User: The target is the bacterial UPF0102 protein DCZ38_02115: MLSSKQKIGKEIENLACAYLQQRGLRLIVANYPCKVGEVDLIMSDDQTLVFIEVRYRKNFNYGDGAATVDKNKQRRIIKAATYYLQECNLYDKVLCRFDIVAVSGVSKYELDWIKDAFWVKW
The starting design is a 70-residue minibinder: QESKEEELARLEAELDALSAEKDRVQRLIWRVRRSPDGDDAEEERLEEEFERLRREKAKIQRERFRVKKQ

This is the structural model for those sequences.
């Protein structure tokens, strides 16, 4: 039986994935791990590869989009995305972006999809 | 006067437009970087335009957040 924390984490990720699929994104990989980081969701939006961080807080105060994920976490996501692109021979060949799905609440979740929340110079 | 819902839709449309322009500039950067006749000044100009678009998107994202919390 999963702990309450593990259940919430899995539920939040599944909710974010379903939310994005309903809005036209197609899932490629969930929980992509690599030695230097991980990406919660890798999806496609037409011709664009989208690397998604799912964030949960019970009481989520939104700053600007760039401030909701700290710089160290951004760097880890970027490293994992770069590794994925190299492994798939897609580096410098496909449009990419980094999105955040911010999830808040306890029993009724509110989602905010922040497209292109941070970026990397490729 | 614009309703909250209308204001959010306008801001989201602005973000979509800026994203499309950012994608166009990214493709131009790739073209310049891949060119054997590479032009460092043109690459720098395109990178500055990319940064300008990124800053404008961040401004619009902050306004969108403010409107959502009204």
């Amino acid at each position: 039986m999963l702990s309450s924390k593990q259940k919430i984490g899995k539920e939040i990720e599944n909710l974010a994935c379903a939310y994005l699929q309903q809005r036209g994104l197609r899932l490629i990989v969930a929980n992509y791990p690599c030695k230097v980081g991980e990406v919660d969701l890798i999806m496609s939006d037409d011709q664009t590869l989208v690397f998604i961080e799912v964030r949960y807080r019970k009481n989520f105060n939104y700053g600007d989009g760039a401030a909701t994920v700290d710089k160290n976490k951004q760097r880890r996501i970027i490293k994992a995305a770069t590794y994925y692109l190299q492994e798939c021979n897609l580096y410098d060949k496909v449009l990419c972006r980094f999105d955040i799905v911010a999830v808040s609440g306890v029993s009724k979740y509110e989602l905010d999809w922040i497209k292109d929340a941070f970026w990397v110079k490729w | 006067q614009e309703s909250k819902e209308e204001e959010l839709a306008r801001l989201e449309a602005e973000l979509d437009a800026l994203s499309a322009e950012k994608d166009r500039v990214q493709r131009l950067i790739w073209r310049v970087r891949r060119s054997p006749d590479g032009d460092d000044a043109e690459e720098e100009r395109l990178e500055e335009e990319f940064e300008r678009l990124r800053r404008e998107k961040a401004k619009i994202q902050r306004e969108r957040f403010r409107v959502k919390k009204q």
Where do they meet?

Model: The site includes the target's strand residues Arg97 and Asp112 to Ile114, and loop residues at Tyr62, Asp92 to Leu95 and between Lys115 and Trp122. The binder's first helix lies against Asp92, Val94 and Leu95, its second runs past Trp119, Asp112 and Tyr62, and both reach Asp116. Every structure and binding effect here is computed, not measured.

User: Does changing the binder's arginine 34 to glutamate and arginine 62 to lysine weaken the interaction?

Model: No, the predicted interaction is essentially unaffected. Arg34 on the first helix loses its hydrogen bond to the backbone of target Asp92, apparently a dispensable one. Binder position 62 has no steady contact either way. The starting design stays.

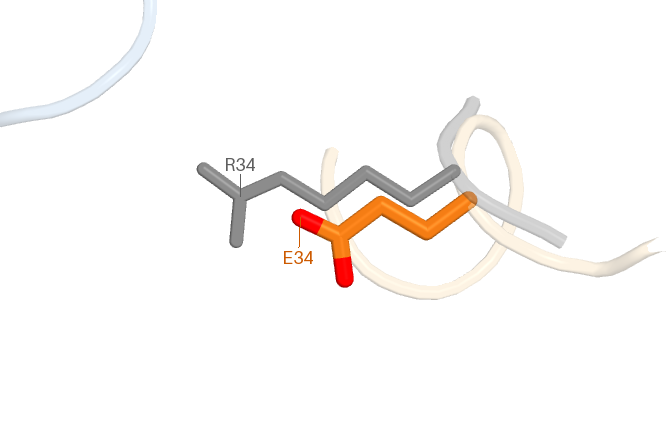
Arginine 34 to glutamate, with no target residue near enough to draw; close-ups show old side chains gray, new ones orange and target residues blue. Each close-up shows one of several predicted models, with close polar atoms joined by dashes; some don't hold up in repeat predictions, and the text doesn't count them.

User: Is tryptophan 30 to glutamate enhancing, neutral or detrimental?

Model: Detrimental in the prediction, so it is dropped. Trp30 on the first helix rests against the target's Asp92, Val94 and Leu95, whereas the variant cannot be placed reliably. Glutamate probably suffers from losing that broad nonpolar surface and bringing negative charge near Asp92.

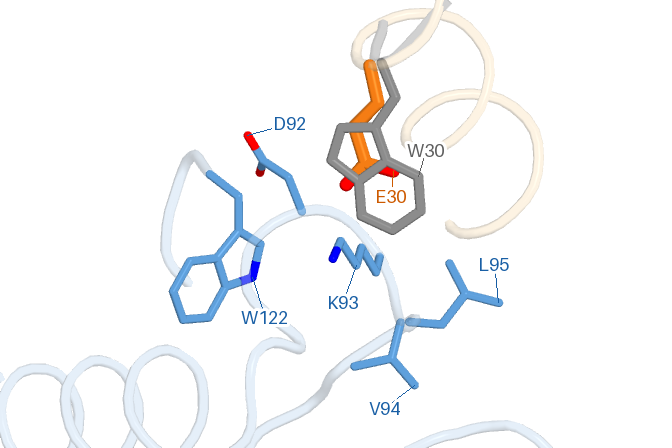
Tryptophan 30 to glutamate, overlaid on the earlier pose beside target Asp92 to Leu95 and Trp122.

User: How would you rate lysine 22 to glutamine: positive, negative or null?

Model: Negative for predicted affinity, and it is not kept. Lys22 on the first helix forms a salt bridge with target Asp116. Glutamine is polar but uncharged, so it cannot replace that bridge, and no dependable binding pose emerges.

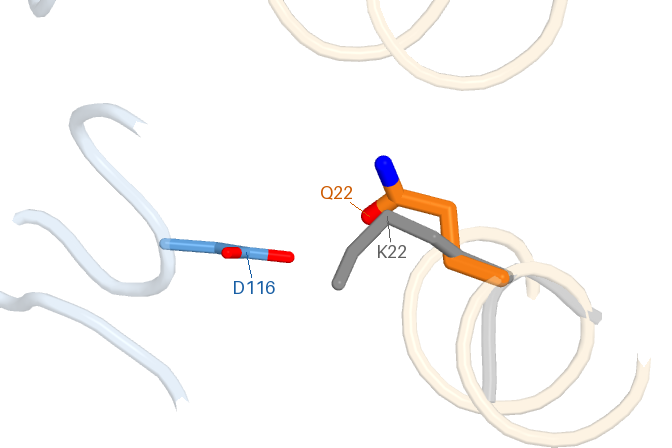
Lysine 22 to glutamine, overlaid on the earlier pose beside target Asp116.

User: Does lysine 22 to leucine weaken the interaction?

Model: Yes, it is predicted to, and the pose is again uncertain. With polar and nonpolar replacements both falling short, the positive charge facing target Asp116 seems to be what matters. Lys22 stays.

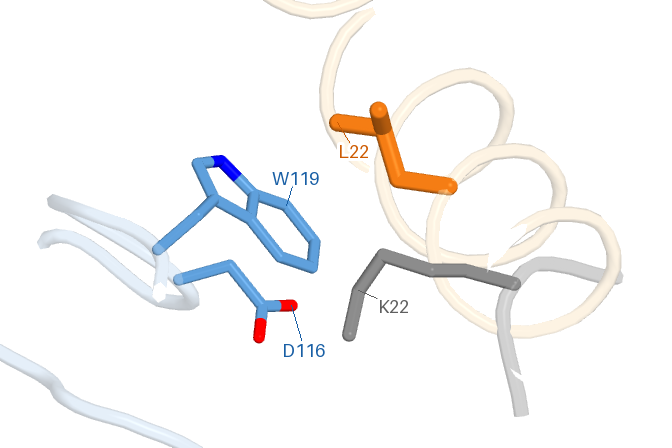
Lysine 22 to leucine, with target Asp116 and Trp119.

User: How would you classify phenylalanine 50 to leucine with phenylalanine 65 to glutamate?

Model: Detrimental, as modeled, so neither is kept. These second-helix rings lie against the target's Trp119 and Tyr62, respectively. Removing both leaves no trustworthy pose, plausibly through lost aromatic packing, but their separate effects are unknown.

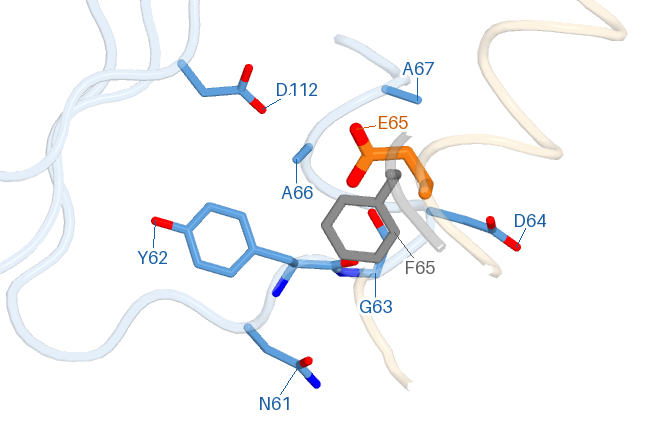
Phenylalanine 65 to glutamate, with target residues including Tyr62 and Asp112.

User: How do you rate tryptophan 30 to tyrosine with phenylalanine 65 to serine?

Model: Positive, most likely: this becomes the best design so far in the predictions. Tyr30 keeps an aromatic ring against the target's Asp92 and Val94, trades Leu95 for Lys93, and adds a hydrogen bond to the Val94 backbone. Binder Gln26 gains one to the backbone of target Cys96. Ser65 leaves target Tyr62, and the binder's Arg64 and Lys68 lose their salt bridges to Asp112. Better anchoring of the first helix may outweigh those losses, though neither substitution is tested alone.

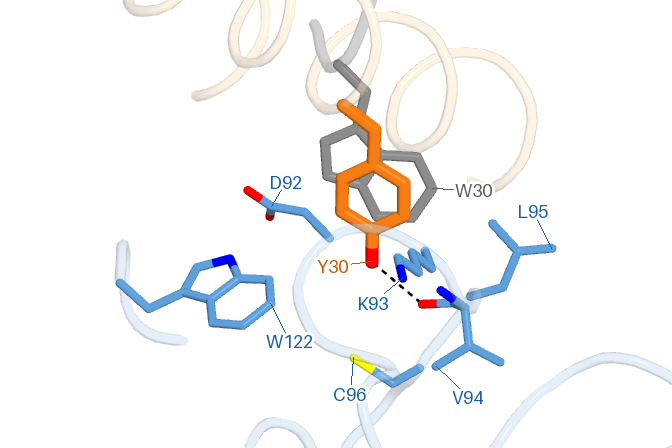
Tryptophan 30 to tyrosine, with target Asp92 to Cys96 and Trp122.

User: Does lysine 22 to arginine weaken that design's interaction?

Model: No, the predicted interaction tightens greatly, making this the best design so far. Arg22 keeps lysine's salt bridge and packing with target Asp116, while also touching Arg97 and hydrogen bonding to the Cys96 backbone. Its broad guanidinium group probably helps by preserving the charge while reaching more partners.

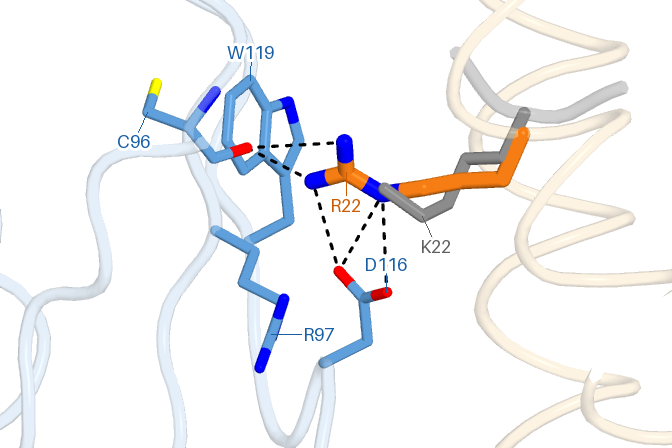
Lysine 22 to arginine, with target Cys96, Arg97, Asp116 and Trp119.

User: How would you classify glutamate 44 to methionine with arginine 54 to histidine?

Model: Detrimental to predicted affinity, so both are dropped. On the second helix, Met44 loses a salt bridge to target Lys121. His54 touches the target's Asp116 and Trp119 but lacks arginine's hydrogen bonds to the Asp116 and Ala117 backbone. The binder shifts, regaining salt bridges to Asp112 while its Arg22 loses the Cys96 bond and its packing. The gains apparently do not cover the losses.

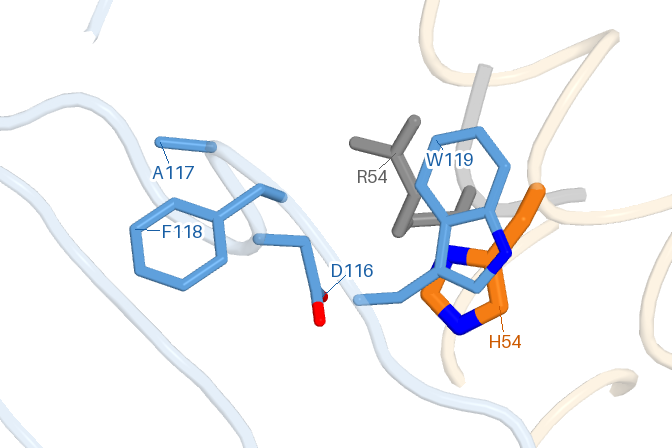
Arginine 54 to histidine, with target Asp116 to Trp119.

User: How do you rate tyrosine 30 to aspartate?

Model: Strongly negative in the prediction, so Tyr30 stays. Its ring covers the target's Asp92 to Val94 and it bonds to the backbone there, while the aspartate variant finds no convincing pose. As with glutamate, an acidic side chain seems poorly suited to a patch containing Asp92.

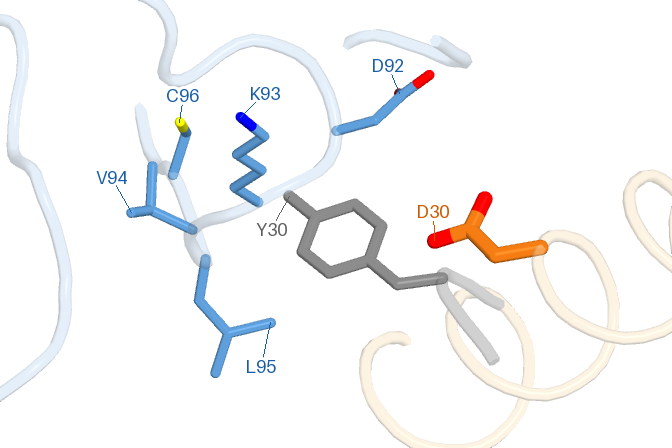
Tyrosine 30 to aspartate, with target Asp92 to Cys96.

User: Does lysine 57 to glutamate with lysine 69 to alanine weaken the interaction?

Model: Yes, the modeled interaction weakens sharply, and neither is kept. Lys57 on the second helix forms a salt bridge with target Asp116, where Glu57 sets like charges together. The binder shifts, and its Arg22 loses packing and the bond to target Cys96. Ala69 gives up only a glancing contact with target Tyr62. Repulsion is a plausible cause, though it is not isolated.

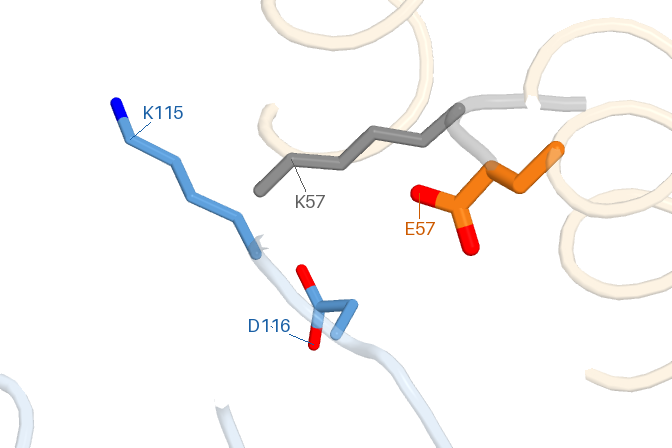
Lysine 57 to glutamate, with target Lys115 and Asp116.

User: How would you classify glutamate 44 to phenylalanine?

Model: Neutral, as predicted binding goes, and it is not adopted. A salt bridge to target Lys121 gives way to a faint touch, suggesting that this bridge adds little.

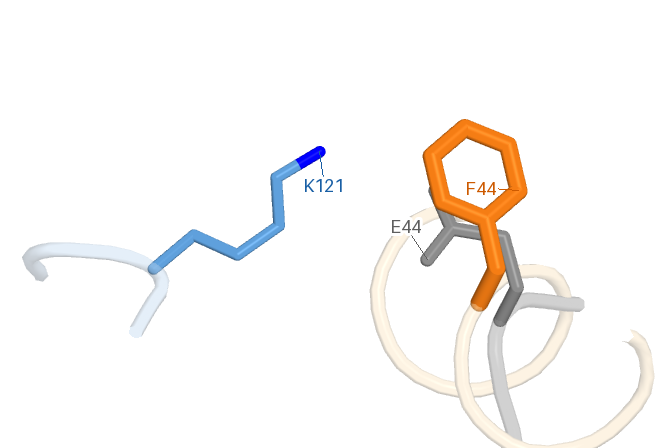
Glutamate 44 to phenylalanine, with target Lys121.

User: How do you rate phenylalanine 50 to tyrosine with lysine 69 to alanine?

Model: Strongly negative for computed affinity, so both are dropped. Tyr50 lies against target Trp119 as phenylalanine does, and Ala69 loses only that slight contact with Tyr62. The contacts do not explain such a drop. Ala69 appears in two much poorer designs, but never alone.

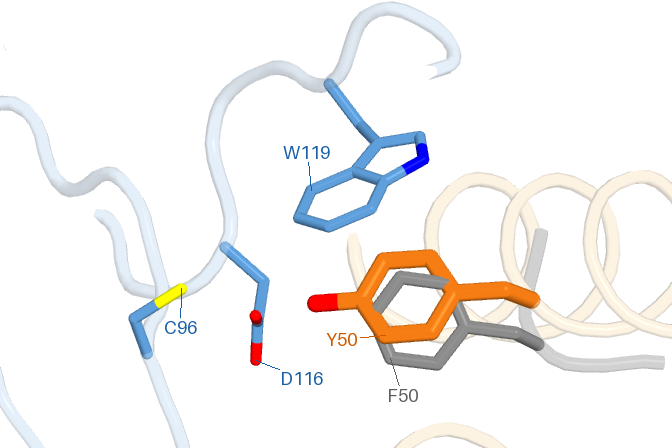
Phenylalanine 50 to tyrosine, with target Cys96, Asp116 and Trp119.

User: Does arginine 54 to lysine with lysine 57 to histidine weaken the interaction?

Model: No, the predicted interaction tightens, and this becomes the best design so far. Lys54 gives up arginine's backbone hydrogen bonds and settles against target Trp119. His57 loses the salt bridge to target Asp116 but still touches it, and both packs against and hydrogen bonds to Trp119. As the binder shifts, its Arg22 trades the Cys96 bond and earlier packing for contact with Trp119, its Ser19 bonds to Asp116, and its Phe50 reaches Lys121. Enclosing the target's large indole ring may explain the gain, which belongs to the pair.

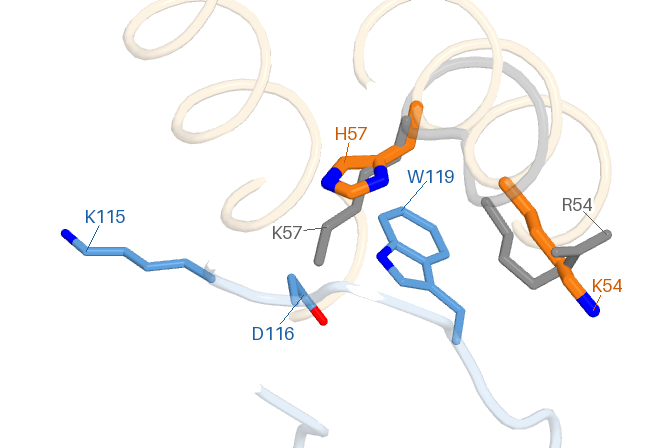
Arginine 54 to lysine and lysine 57 to histidine, with the old binder overlaid on the new pose beside target Lys115, Asp116 and Trp119.

User: How would you classify leucine 18 to isoleucine with leucine 53 to phenylalanine?

Model: Neutral in the model, and neither is adopted. Ile18 on the first helix meets target Trp119 more fully, and Phe53 on the second packs there as leucine does. However, binder His57 loses its hydrogen bond to Trp119 and binder Glu47 its packing against Lys121, so the changes may cancel.

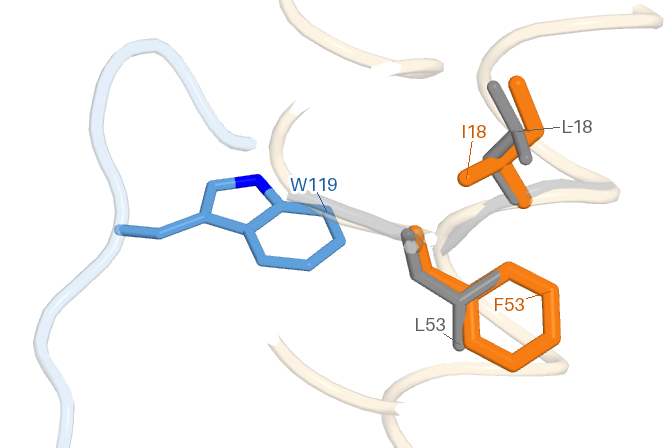
Leucine 18 to isoleucine and leucine 53 to phenylalanine, with target Trp119.

User: How do you rate glutamate 47 to serine?

Model: Null for predicted affinity, most likely, so Glu47 stays. This second-helix residue lies against target Lys121 and forms a salt bridge, whereas short serine only grazes it. Pairing with Lys121 again looks optional.

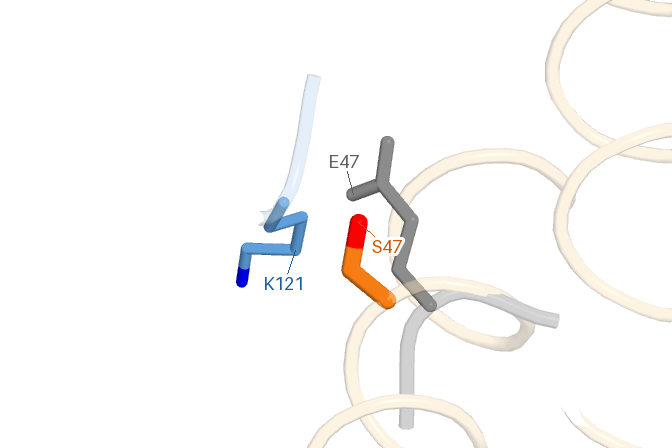
Glutamate 47 to serine, with target Lys121.

User: Does arginine 34 to aspartate with serine 65 to glycine weaken the interaction?

Model: No, the computed interaction is essentially unaffected, and neither is adopted. Binder position 34 again loses its bond to the backbone of target Asp92 without evident cost, and position 65 has no lasting contact before or after.

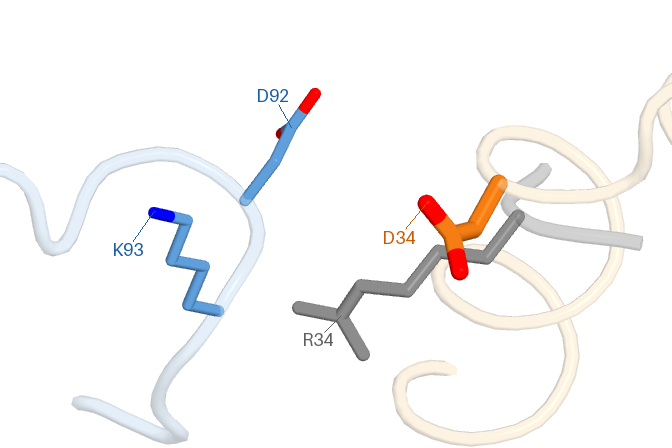
Arginine 34 to aspartate, with target Asp92 and Lys93.

User: How would you classify serine 19 to tyrosine with glutamine 61 to valine?

Model: Strongly detrimental in the prediction, so both are dropped. Tyr19 on the first helix replaces serine's hydrogen bond to target Asp116 with one to Arg97, and presses against both. Val61 on the second cannot make glutamine's bond to the backbone of target Lys115. Binder His57 swaps packing against Asp116 for a backbone bond, and binder Arg64 loses its bridge to Asp112. Either the added bulk or the lost polar bonds could be responsible.

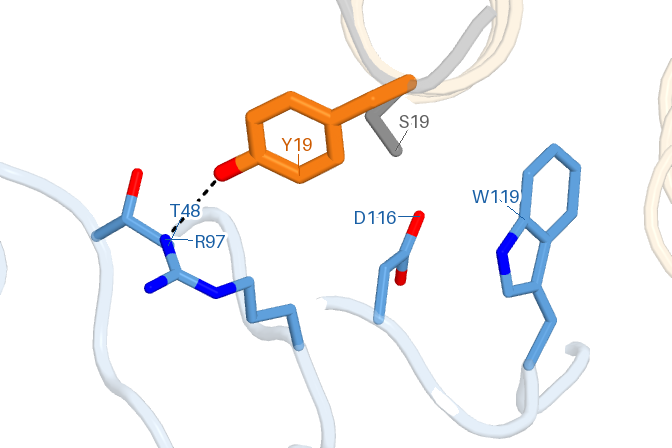
Serine 19 to tyrosine, with target Thr48, Arg97, Asp116 and Trp119.

User: How do you rate arginine 64 to lysine with lysine 69 to aspartate?

Model: Null, most likely, for modeled affinity, and neither is adopted. Lys64 does not maintain arginine's salt bridge to target Asp112, and Asp69 only brushes the target's Tyr62 and Gly63. This end of the second helix appears to tolerate some change.

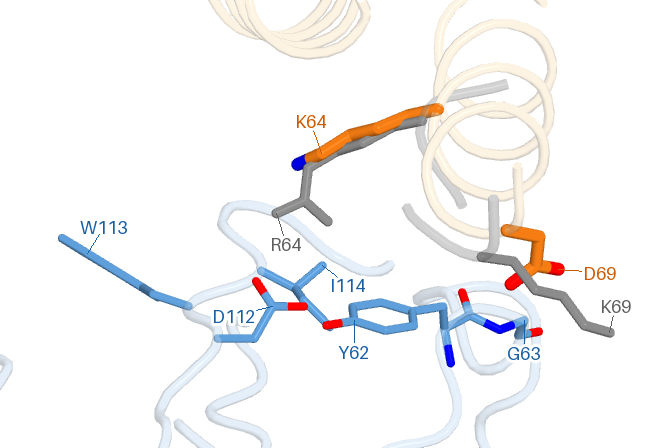
Arginine 64 to lysine and lysine 69 to aspartate, with target Tyr62, Gly63 and Asp112 to Ile114.

User: Does tyrosine 30 to isoleucine with glutamate 47 to glutamine weaken the interaction?

Model: Yes, it is predicted to, so neither is kept. Ile30 touches only target Asp92, losing Lys93, Val94 and the backbone hydrogen bond. Gln47 still rests against target Lys121, without the salt bridge. Since serine at 47 is tolerated, losing the tyrosine is the likelier cause.

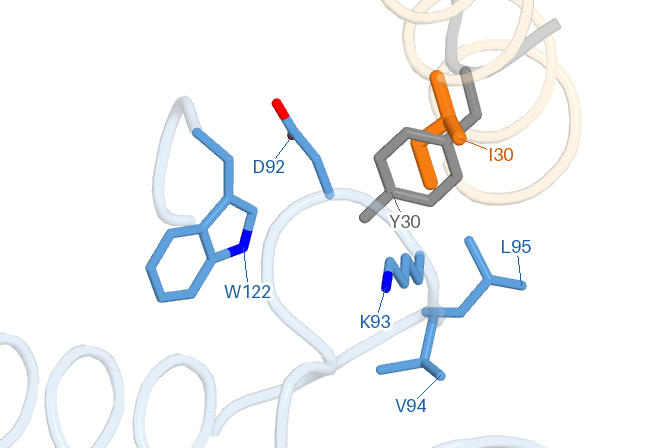
Tyrosine 30 to isoleucine, with target Asp92 to Leu95 and Trp122.

User: Which design is best overall?

Model: The one combining lysine 22 to arginine, tryptophan 30 to tyrosine, arginine 54 to lysine, lysine 57 to histidine and phenylalanine 65 to serine. Its interface is modeled confidently, and it is predicted to bind far better than the start: QESKEEELARLEAELDALSAERDRVQRLIYRVRRSPDGDDAEEERLEEEFERLKREHAKIQRERSRVKKQ

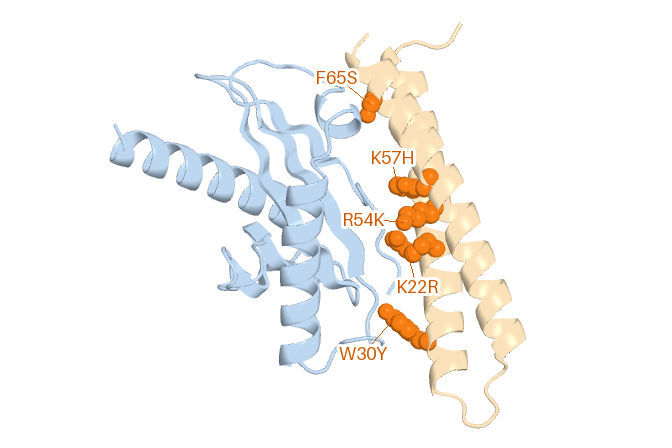
The final complex, with the target pale blue, the binder pale orange and side chains that differ from the start as orange spheres.

User: What does this target want from a binder?

Model: The predictions favor a positive charge at binder position 22, preferably arginine, facing target Asp116. They also favor an aromatic at 30 over the target's Asp92 to Val94, where tyrosine adds a backbone hydrogen bond. Around target Trp119 they favor close packing from the binder's Phe50, Leu53, Lys54 and His57. Binder Ser19 and Gln61, which bond to Asp116 and the Lys115 backbone, are worth preserving, though the evidence at these positions and around Trp119 comes from paired substitutions.

Binder positions 34, 44, 47 and 64 look more forgiving. The predictions disfavor uncharged residues at 22 and acidic ones at 30. Less certainly, they warn against isoleucine at 30, glutamate at 57 beside target Asp116, and alanine at 69 or tyrosine at 50.